# Designing a minibinder against the exodeoxyribonuclease 7 small subunit, one mutation set at a time

The target is the small subunit of exodeoxyribonuclease 7 from Clostridia, part of an enzyme that degrades single-stranded DNA. The chain may be just one domain of it.

Target sequence: MIEDDRTFEKAIRELENIVTSLENGDVALDQAIALFERGMELSRYCSQKLDEAEGKITMLMKEQNAFKEVPFN

The site is almost all helix. Its greasy surface includes target residues Phe8, Ile12, Leu15, Val19, Leu22, Leu29, Phe36, Met40, Leu50 and Ile57. Acidic residues sit around it: Glu9, Glu16, Glu23, Asp51 and Glu54.

The binder is an 80-residue minibinder that meets this surface with two helices.

Starting design: DDDDDDDDDDIEILAIMVAAFAFFLSMLTDRTEEIIDMFKNSDDDEDEEFVEVLKRLLKRFKKMEKGAKKFLKSLKKKKK

A model of the two together, with the target as the first chain:
């Protein structure tokens, strides 16, 4: 089984926990700023992973099309 | 006239940080939707599985974006 999604899933869960903590309002102002800094870092990580995943799928589709276009008798 | 400026600065800094965070979550949402649109008409089983994963992520990102925006709105109401 491929485990590529486990680190990405952990990042998403951490983002969800950060948002939940902020929504509940039991975070001191200082801690709220640190949580948002962490959340922005995680959001950039997720965006990068989405771009990488889209690129891999696009390249696989391109190779499949080239394979299907190979002429044979 | 000499009101507590320190509280206003902290709330303003927090509002800026929350707005930046909500913006990044909005970018995640938008990017996820764009990728879904790229692959939604594909007949390929691998693309359908990828789209399904993205749709589940989209719901999670939208919930987070909504929560961050709600918090930001709460901060701005308190200031006004």
């Amino acid at each position: 089984m491929i485990e590529d999604d486990r680190t990405f899933e952990k990042a998403i869960r951490e983002l969800e926990n950060i948002v939940t903590s902020l929504e509940n309002g039991d975070v001191a102002l200082d801690q709220a700023i640190a949580l948002f800094e962490r959340g922005m870092e995680l959001s950039r990580y997720c965006s990068q992973k989405l771009d990488e995943a889209e690129g891999k799928i696009t390249m696989l589709m391109k190779e499949q099309n080239a394979f299907k276009e190979v002429p044979f008798n | 006239d000499d009101d507590d400026d320190d509280d206003d600065d902290d709330i303003e800094i927090l509002a800026i940080m929350v707005a930046a965070f909500a913006f990044f979550l909005s970018m995640l949402t938008d990017r996820t939707e764009e990728i879904i649109d790229m692959f939604k008409n594909s007949d390929d089983d691998e693309d359908e599985e990828f789209v399904e994963v993205l749709k589940r992520l989209l719901k999670r990102f939208k919930k987070m974006e909504k929560g961050a925006k709600k918090f930001l709105k709460s901060l701005k109401k308190k200031k006004k």

Nothing here was measured: structures are computed, and each effect was worked out by comparing a structure prediction model's interface scores. Every step began from the best design so far, and its mutations were kept only if the prediction improved.

## 1. Met17→Tyr/Phe24→Val/Leu28→Asn

Looked at three helix 1 mutations together. In the binder, Met17 lay against target Glu37 and Met40, Phe24 against Met40 and Arg44, and Leu28 against Ser43, Cys46 and Ser47. Predicted call: does next to nothing to binding, so none was kept. Tyr17 reached Ile33, Phe36 and Glu37, with an H-bond to Glu37. Val24 kept only Ser43, while Asn28 H-bonded to Ser43 and to the backbone of Ser43 and Ser47. Perhaps the new polar contacts offset the lost greasy ones.

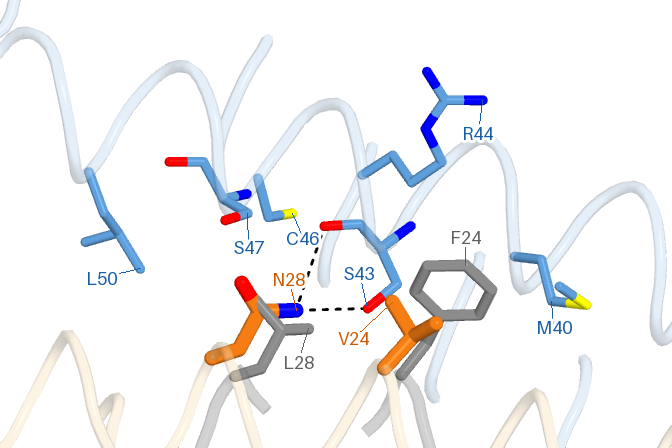
Close-up of Leu28→Asn and Phe24→Val, old side chains gray, new ones orange, and target residues including Met40, Ser43 and Ser47 blue. Here and below, any dashes link polar atoms that lie close in one sampled model; the text goes by what most predictions agree on, which may be fewer bonds.

## 2. Phe21→Tyr/Arg60→Glu/Phe61→Leu

Phe21, mid-helix 1, sat among target Leu15, Val19, Phe36, Gly39 and Met40. On helix 2, Arg60 held salt bridges with Glu9 and Glu16 and lay against Ile12, which Phe61 also touched. These mutations, when placed in the best design so far, were predicted to shift binding to the target unfavorably, and they were dropped. The binder's pose moved. Tyr21 gained H-bonds to Ser43 and the Gly39 backbone but lost Leu15 and Val19, and Leu61 made only glancing contacts. Glu60 now faced target Glu16, and that clash of like charges probably contributed.

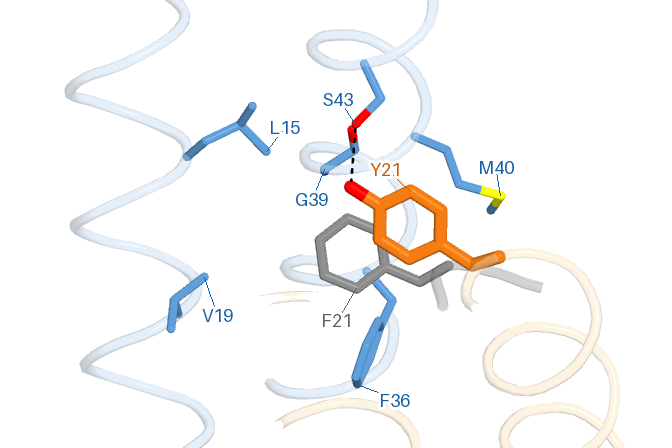
Close-up of Phe21→Tyr with target residues including Leu15, Val19, Phe36 and Ser43.

## 3. Arg60→Gln

This step tested helix 2's Arg60 alone, the residue bridging target Glu9 and Glu16. The mutation was likely, relative to the best design so far, detrimental to binding the target, and Arg60 stayed. The model no longer placed the complex with confidence, so there are no new contacts to read. Gln is polar but uncharged, so the loss of both salt bridges is a reasonable explanation.

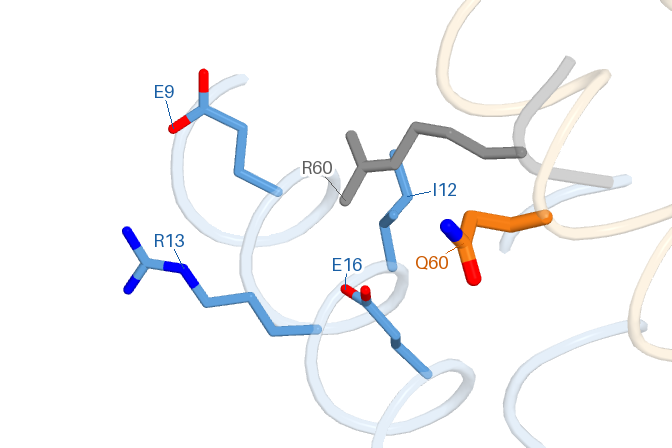
Close-up of Arg60→Gln with target residues Glu9, Ile12, Arg13 and Glu16.

## 4. Phe21→Ala/Leu25→Ile/Ile35→Glu/Glu46→His

Looked at Phe21 again, with three companions. Leu25 only grazed target Ser43, Ile35 lay against Leu50 and Glu54, and Glu46, on helix 2, had no steady contact. Predicted call: reduces binding, by a wide margin; all four were dropped. No reliable new pose came out. Ala21 is far too small to fill the space of a Phe, which may be part of it, but the step cannot separate the four.

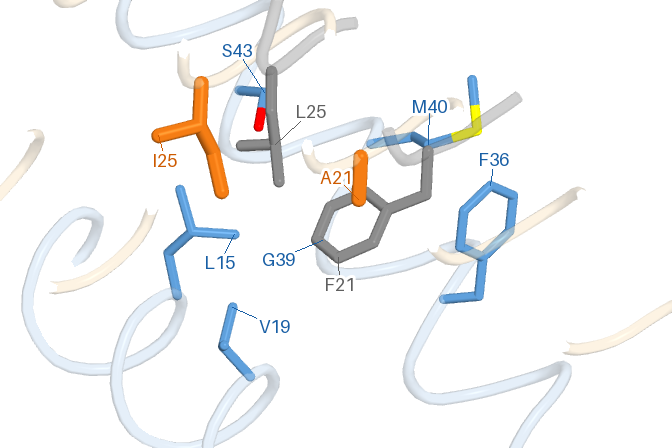
Close-up of Phe21→Ala and Leu25→Ile with target residues including Leu15, Phe36, Met40 and Ser43.

## 5. Leu28→Lys/Leu54→Phe/Ala68→Gly

Leu28 was in contact with target Ser43, Cys46 and Ser47. On helix 2, Leu54 brushed Leu50 and Ala68 brushed Val19. When placed in the best design so far, the set was predicted to shift binding to the target very unfavorably, so it was not carried forward. The new arrangement was too uncertain to interpret. Lys28 would put a charge where a greasy side chain had packed, one possible cause among three changes.

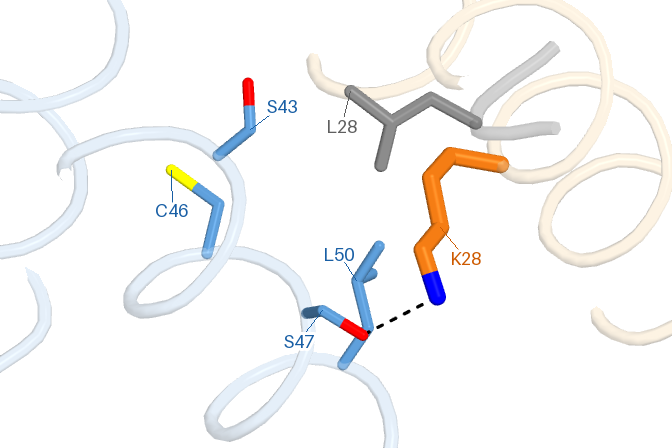
Close-up of Leu28→Lys with target residues Ser43, Cys46, Ser47 and Leu50.

## 6. Phe21→Arg

Here Phe21, still surrounded by target Leu15, Val19, Phe36, Gly39 and Met40, was changed by itself. The mutation was predicted to be strongly detrimental to binding the target, relative to the best design so far, and Phe21 was retained. The model gave no trustworthy placement. The likely reason is that a charged side chain suits this greasy pocket badly.

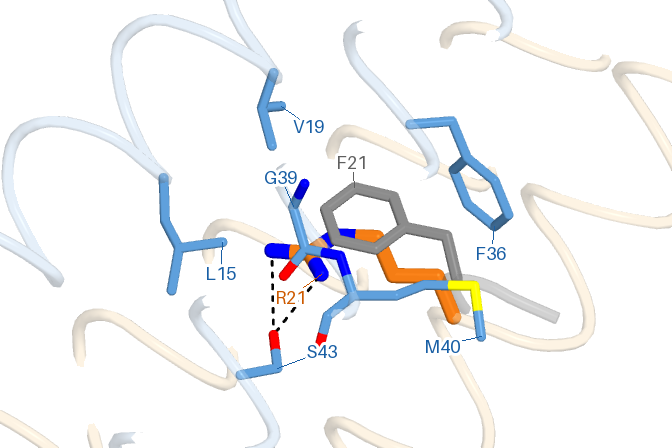
Close-up of Phe21→Arg with target residues including Leu15, Val19, Phe36 and Met40.

## 7. Met64→Phe

Looked at Met64 alone; it sits on helix 2 against target Leu15, Glu16 and Val19. Predicted call: reduces binding, so Met64 stayed. Confidence in the pose was lost, leaving no contacts to compare. Both side chains are greasy, so polarity does not explain the result; a poorer fit for the ring is only a guess.

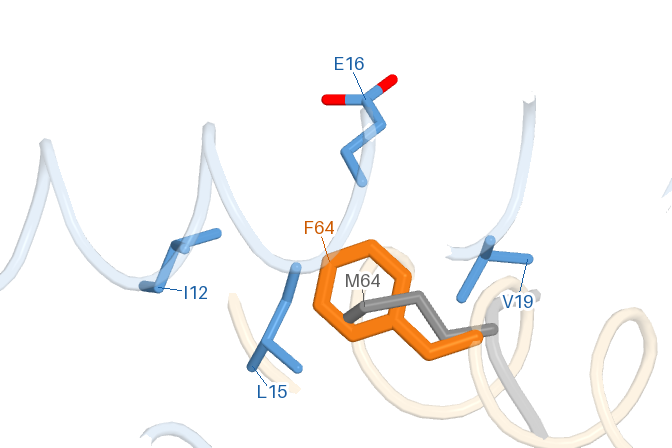
Close-up of Met64→Phe with target residues Ile12, Leu15, Glu16 and Val19.

## 8. Leu14→Glu/Leu28→Ile/Phe61→Ile

Leu14, near the start of helix 1, lay against target Leu29, Ala32 and Phe36. Leu28 touched Ser43, Cys46 and Ser47, and Phe61 touched Ile12. When placed in the best design so far, the three were predicted to shift binding to the target very unfavorably, and they were dropped. The model could not settle on a pose. Glu14 would set a negative charge among greasy target residues, a plausible factor that this step does not isolate.

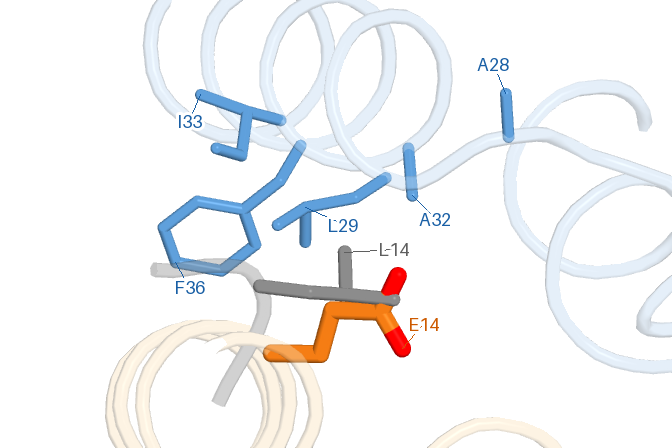
Close-up of Leu14→Glu with target residues including Leu29, Ala32, Ile33 and Phe36.

## 9. Leu25→Gln/Leu28→Phe/Asp44→Tyr/Glu46→Ile

Of these four, only Leu28 had firm target contacts, with Ser43, Cys46 and Ser47. Leu25 skimmed Ser43, while Asp44, in the loop, and Glu46 had nothing steady. The set was likely, relative to the best design so far, highly detrimental to binding the target, and it was rejected. With no dependable pose, the contacts cannot say which mutation was responsible.

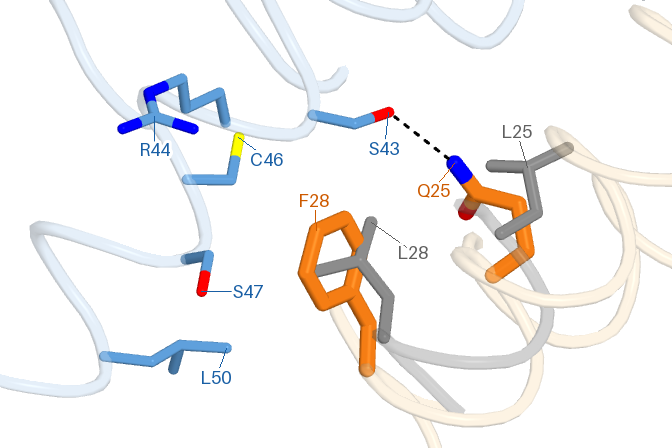
Close-up of Leu28→Phe and Leu25→Gln with target residues including Ser43, Cys46, Ser47 and Leu50.

## 10. Phe21→Leu/Phe50→Leu/Phe61→Ile

Looked at three Phe residues losing their rings at once. Phe21 filled the Leu15, Val19, Phe36, Gly39 and Met40 pocket, Phe50 on helix 2 met target Ala53 and Ile57, and Phe61 met Ile12. Predicted call: reduces binding, again by a wide margin, so all three rings stayed. The new pose was not reliable. The replacements are greasy but smaller and not aromatic, so lost contact area is a fair inference for the group.

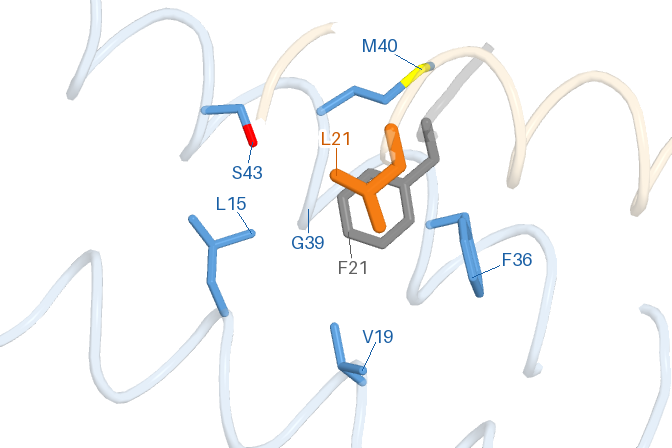
Close-up of Phe21→Leu with target residues including Leu15, Val19, Phe36 and Met40.

## 11. Ala20→Tyr/Phe50→Ile/Phe61→Val/Met64→Phe

Ala20 had only slight contact with target Met40. Phe50 touched Ala53 and Ile57, Phe61 touched Ile12, and Met64 touched Leu15, Glu16 and Val19. When placed in the best design so far, the set was predicted to shift binding to the target very unfavorably, and nothing was kept. The model offered no clear pose. Met64→Phe was already predicted to hurt alone, so it may account for part of the loss.

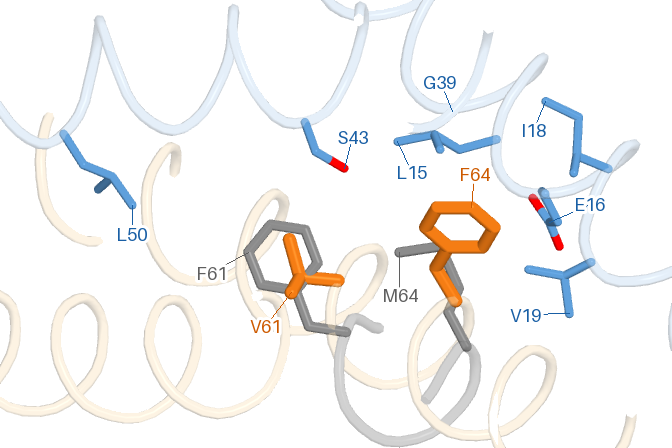
Close-up of Met64→Phe and Phe61→Val with target residues including Leu15, Glu16, Val19 and Leu50.

## 12. Asp10→Leu/Phe39→Asn/Met64→Asn

On helix 1, Asp10 lay beside target Leu29, and Phe39 reached Ile57 and Met61. Met64 held its place by Leu15, Glu16 and Val19. The trio was likely, relative to the best design so far, very detrimental to binding the target, so it was discarded. No new contacts could be read with confidence. Two greasy side chains had become polar Asn, which may well have cost more than Leu10 could return.

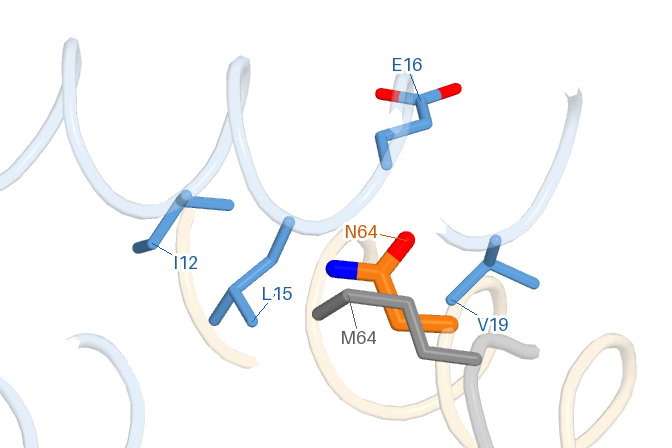
Close-up of Met64→Asn with target residues Ile12, Leu15, Glu16 and Val19.

## 13. Val18→Met/Ala20→Tyr/Met64→Trp/Phe71→Met

Looked at two mutations on each helix. Val18 lay against target Phe36, Ala20 skimmed Met40, Met64 touched Leu15, Glu16 and Val19, and Phe71 touched Leu22 and Phe36. Predicted call: reduces binding, and heavily; the set was dropped. The pose was too uncertain to show why, and four simultaneous changes leave the cause open.

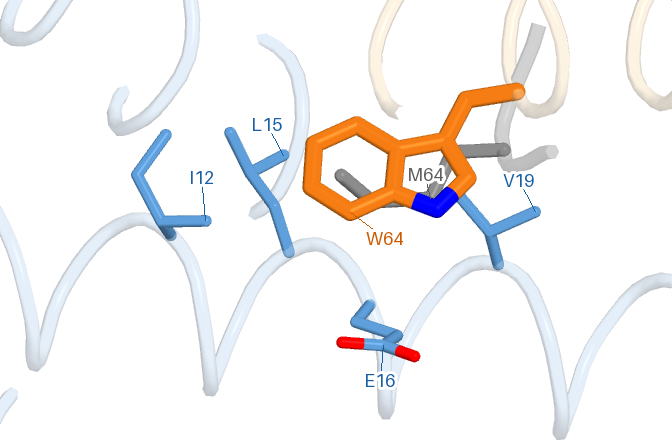
Close-up of Met64→Trp with target residues Ile12, Leu15, Glu16 and Val19.

## 14. Phe21→Trp

Phe21 was again changed alone, from its place among target Leu15, Val19, Phe36, Gly39 and Met40. The mutation, when placed in the best design so far, was predicted to shift binding to the target very favorably, and Trp21 was carried forward. Trp21 kept all the old contacts, added Leu22 and H-bonded to Ser43. Nearby, Leu14 gave up Leu29 and Ala32, and Val18 gave up Phe36. The larger aromatic surface, plus the H-bond, probably outweighed those losses.

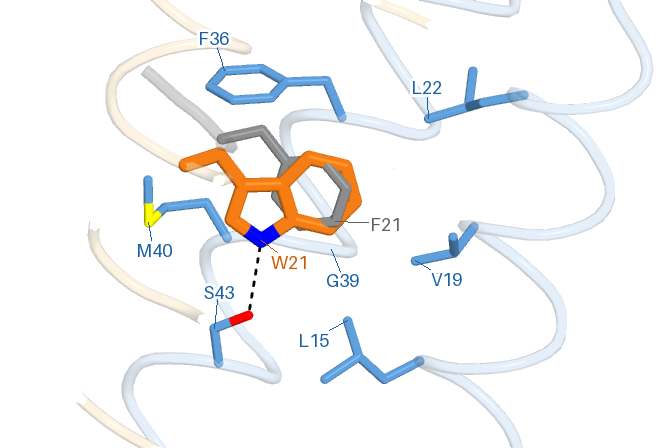
Close-up of Phe21→Trp with target residues including Leu15, Leu22, Phe36 and Ser43.

## 15. Leu14→Ile/Leu25→Ile/Leu28→Glu/Phe61→Tyr

With Trp21 in place, Leu14 touched target Ile33 and Phe36, Leu25 grazed Leu15 and Ser43, Leu28 held Ser43, Cys46 and Ser47, and Phe61 held Ile12, Cys46 and Leu50. The set was likely, relative to the best design so far, strongly detrimental to binding the target, and was dropped. Ile14 swapped Phe36 for Leu29, Glu28 kept only an H-bond to Ser47, and Tyr61 slipped to weak contacts. Lost greasy contact at 28 and 61 probably mattered.

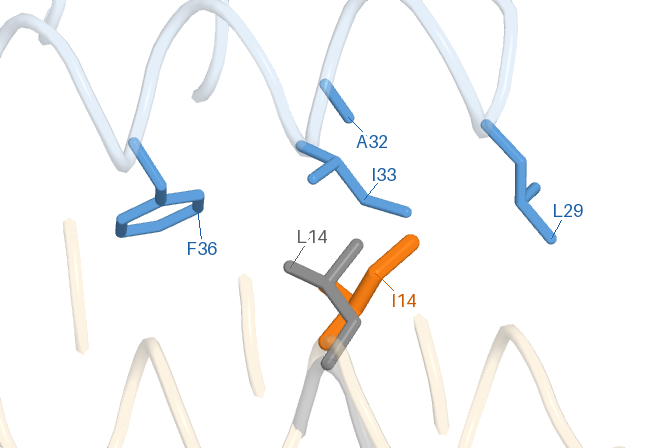
Close-up of Leu14→Ile with target residues Leu29, Ala32, Ile33 and Phe36.

## 16. Asp7→Glu/Asp10→Leu/Arg31→Lys

Looked at three helix 1 positions. Asp7 had no steady target contact, Asp10 grazed Leu29, and Arg31 formed salt bridges with Asp51 and Glu54. Predicted call: enhances binding, and all three were carried forward. Glu7 and Leu10 both lay against Leu29, while Lys31 kept both salt bridges and added contact with Leu50. Greasy Leu10 suits Leu29 better than a charged Asp, a likely contributor, though the mutations were not separated.

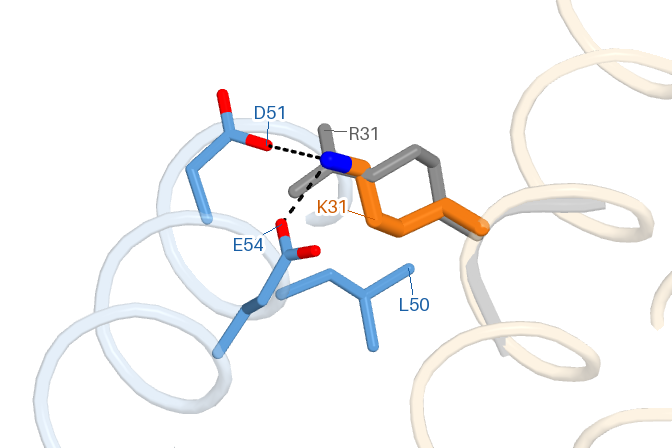
Close-up of Arg31→Lys with target residues Leu50, Asp51 and Glu54.

## 17. Ile11→Thr/Phe24→Leu/Phe71→Ile

Ile11 lay against target Leu29, Phe24 against Ser43, Arg44 and Ser47, and Phe71 against Leu22. The set, when placed in the best design so far, was predicted to shift binding to the target unfavorably, and it was not kept. Thr11 lost its contact, Leu24 touched only Met40, and Ile71 touched Leu22 and Glu23. The smaller side chains at 11 and 24 probably gave up useful contact.

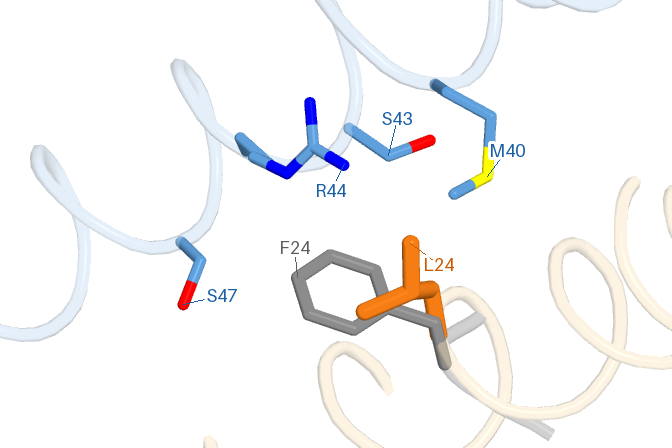
Close-up of Phe24→Leu with target residues Met40, Ser43, Arg44 and Ser47.

## 18. Val18→Ile/Leu28→Met/Lys31→Pro

Val18 touched target Phe36, Leu28 touched Ser43, Ser47 and Leu50, and Lys31 touched Leu50 while bridging Asp51 and Glu54. These mutations were likely, relative to the best design so far, highly detrimental to binding the target, so Lys31 and its neighbors stayed. Ile18 and Met28 largely kept their contacts, but Pro31 kept only Leu50. Losing the positive charge, and both salt bridges with it, is the likeliest reason.

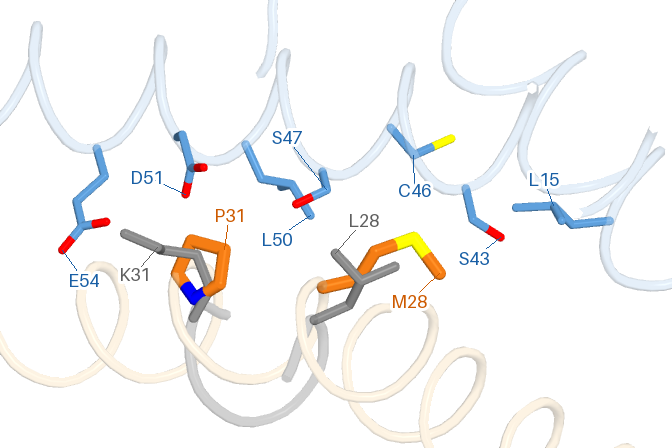
Close-up of Leu28→Met and Lys31→Pro with target residues including Ser47, Leu50, Asp51 and Glu54.

## 19. Met17→Lys/Glu34→Lys/Glu48→Lys/Phe71→Trp

Looked at three new Lys residues and one Trp. Met17 lay against target Phe36, Glu34 sat near like-charged Glu54, Glu48 had no steady contact, and Phe71 touched Leu22. Predicted call: enhances binding, and all four were carried forward. Lys17 still touched Phe36, Lys34 formed a salt bridge with Glu54, and Trp71 reached Leu22, Glu23 and Phe36. Lys48 still touched nothing steadily. Turning a repulsion at 34 into an attraction probably helped, but the four were never tested apart.

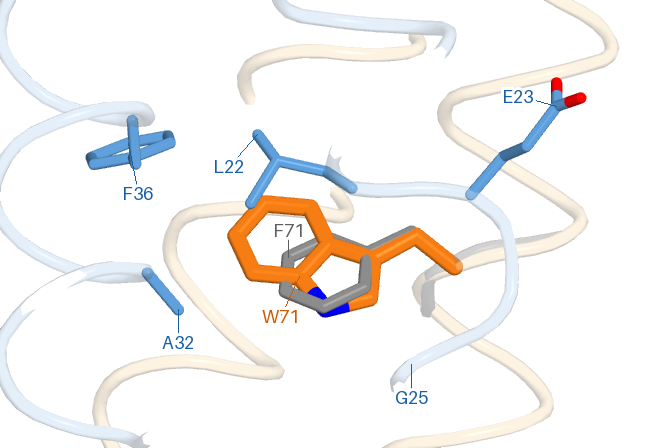
Close-up of Phe71→Trp with target residues including Leu22, Glu23 and Phe36.

## The final design and what this target wants

The design from step 19 finished as the best overall, predicted to bind far better than the start.

Final design: DDDDDDEDDLIEILAIKVAAWAFFLSMLTDKTEKIIDMFKNSDDDEDKEFVEVLKRLLKRFKKMEKGAKKWLKSLKKKKK

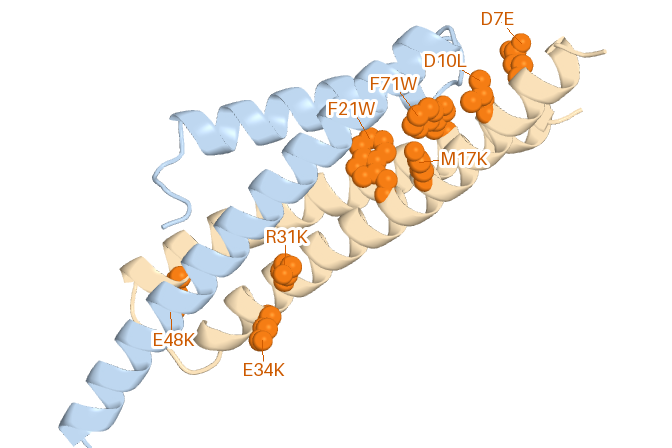
The whole final complex, target pale blue and binder pale orange, with side chains that differ from the start as orange spheres.

The predictions favor a large aromatic at binder position 21, above all. Trp was far better than Phe there, and Arg far worse, each tested alone; Ala, Leu and Tyr appeared only in losing groups.

On helix 2, they favor keeping Arg60 for target Glu9 and Glu16, since even neutral Gln lost alone. They also favor Met64, since Phe lost there alone, while Asn and Trp lost in groups.

Other preferences are less certain because mutations came together. Leu10 sat in one losing set and one winning set, and its contact with Leu29 looks useful. Positions 14, 28 and 61 seem best left as Leu, Leu and Phe: no group changing them improved the prediction, though one with Asn28 came out level. Trp71 arrived in a winning group, whereas Met71 and Ile71 were in losing ones.

Near target Asp51 and Glu54, positive side chains at 31 and 34 look suitable. What to avoid is negative charge facing the target's acidic residues, charge buried in the greasy center, and small side chains where a large one fills the space.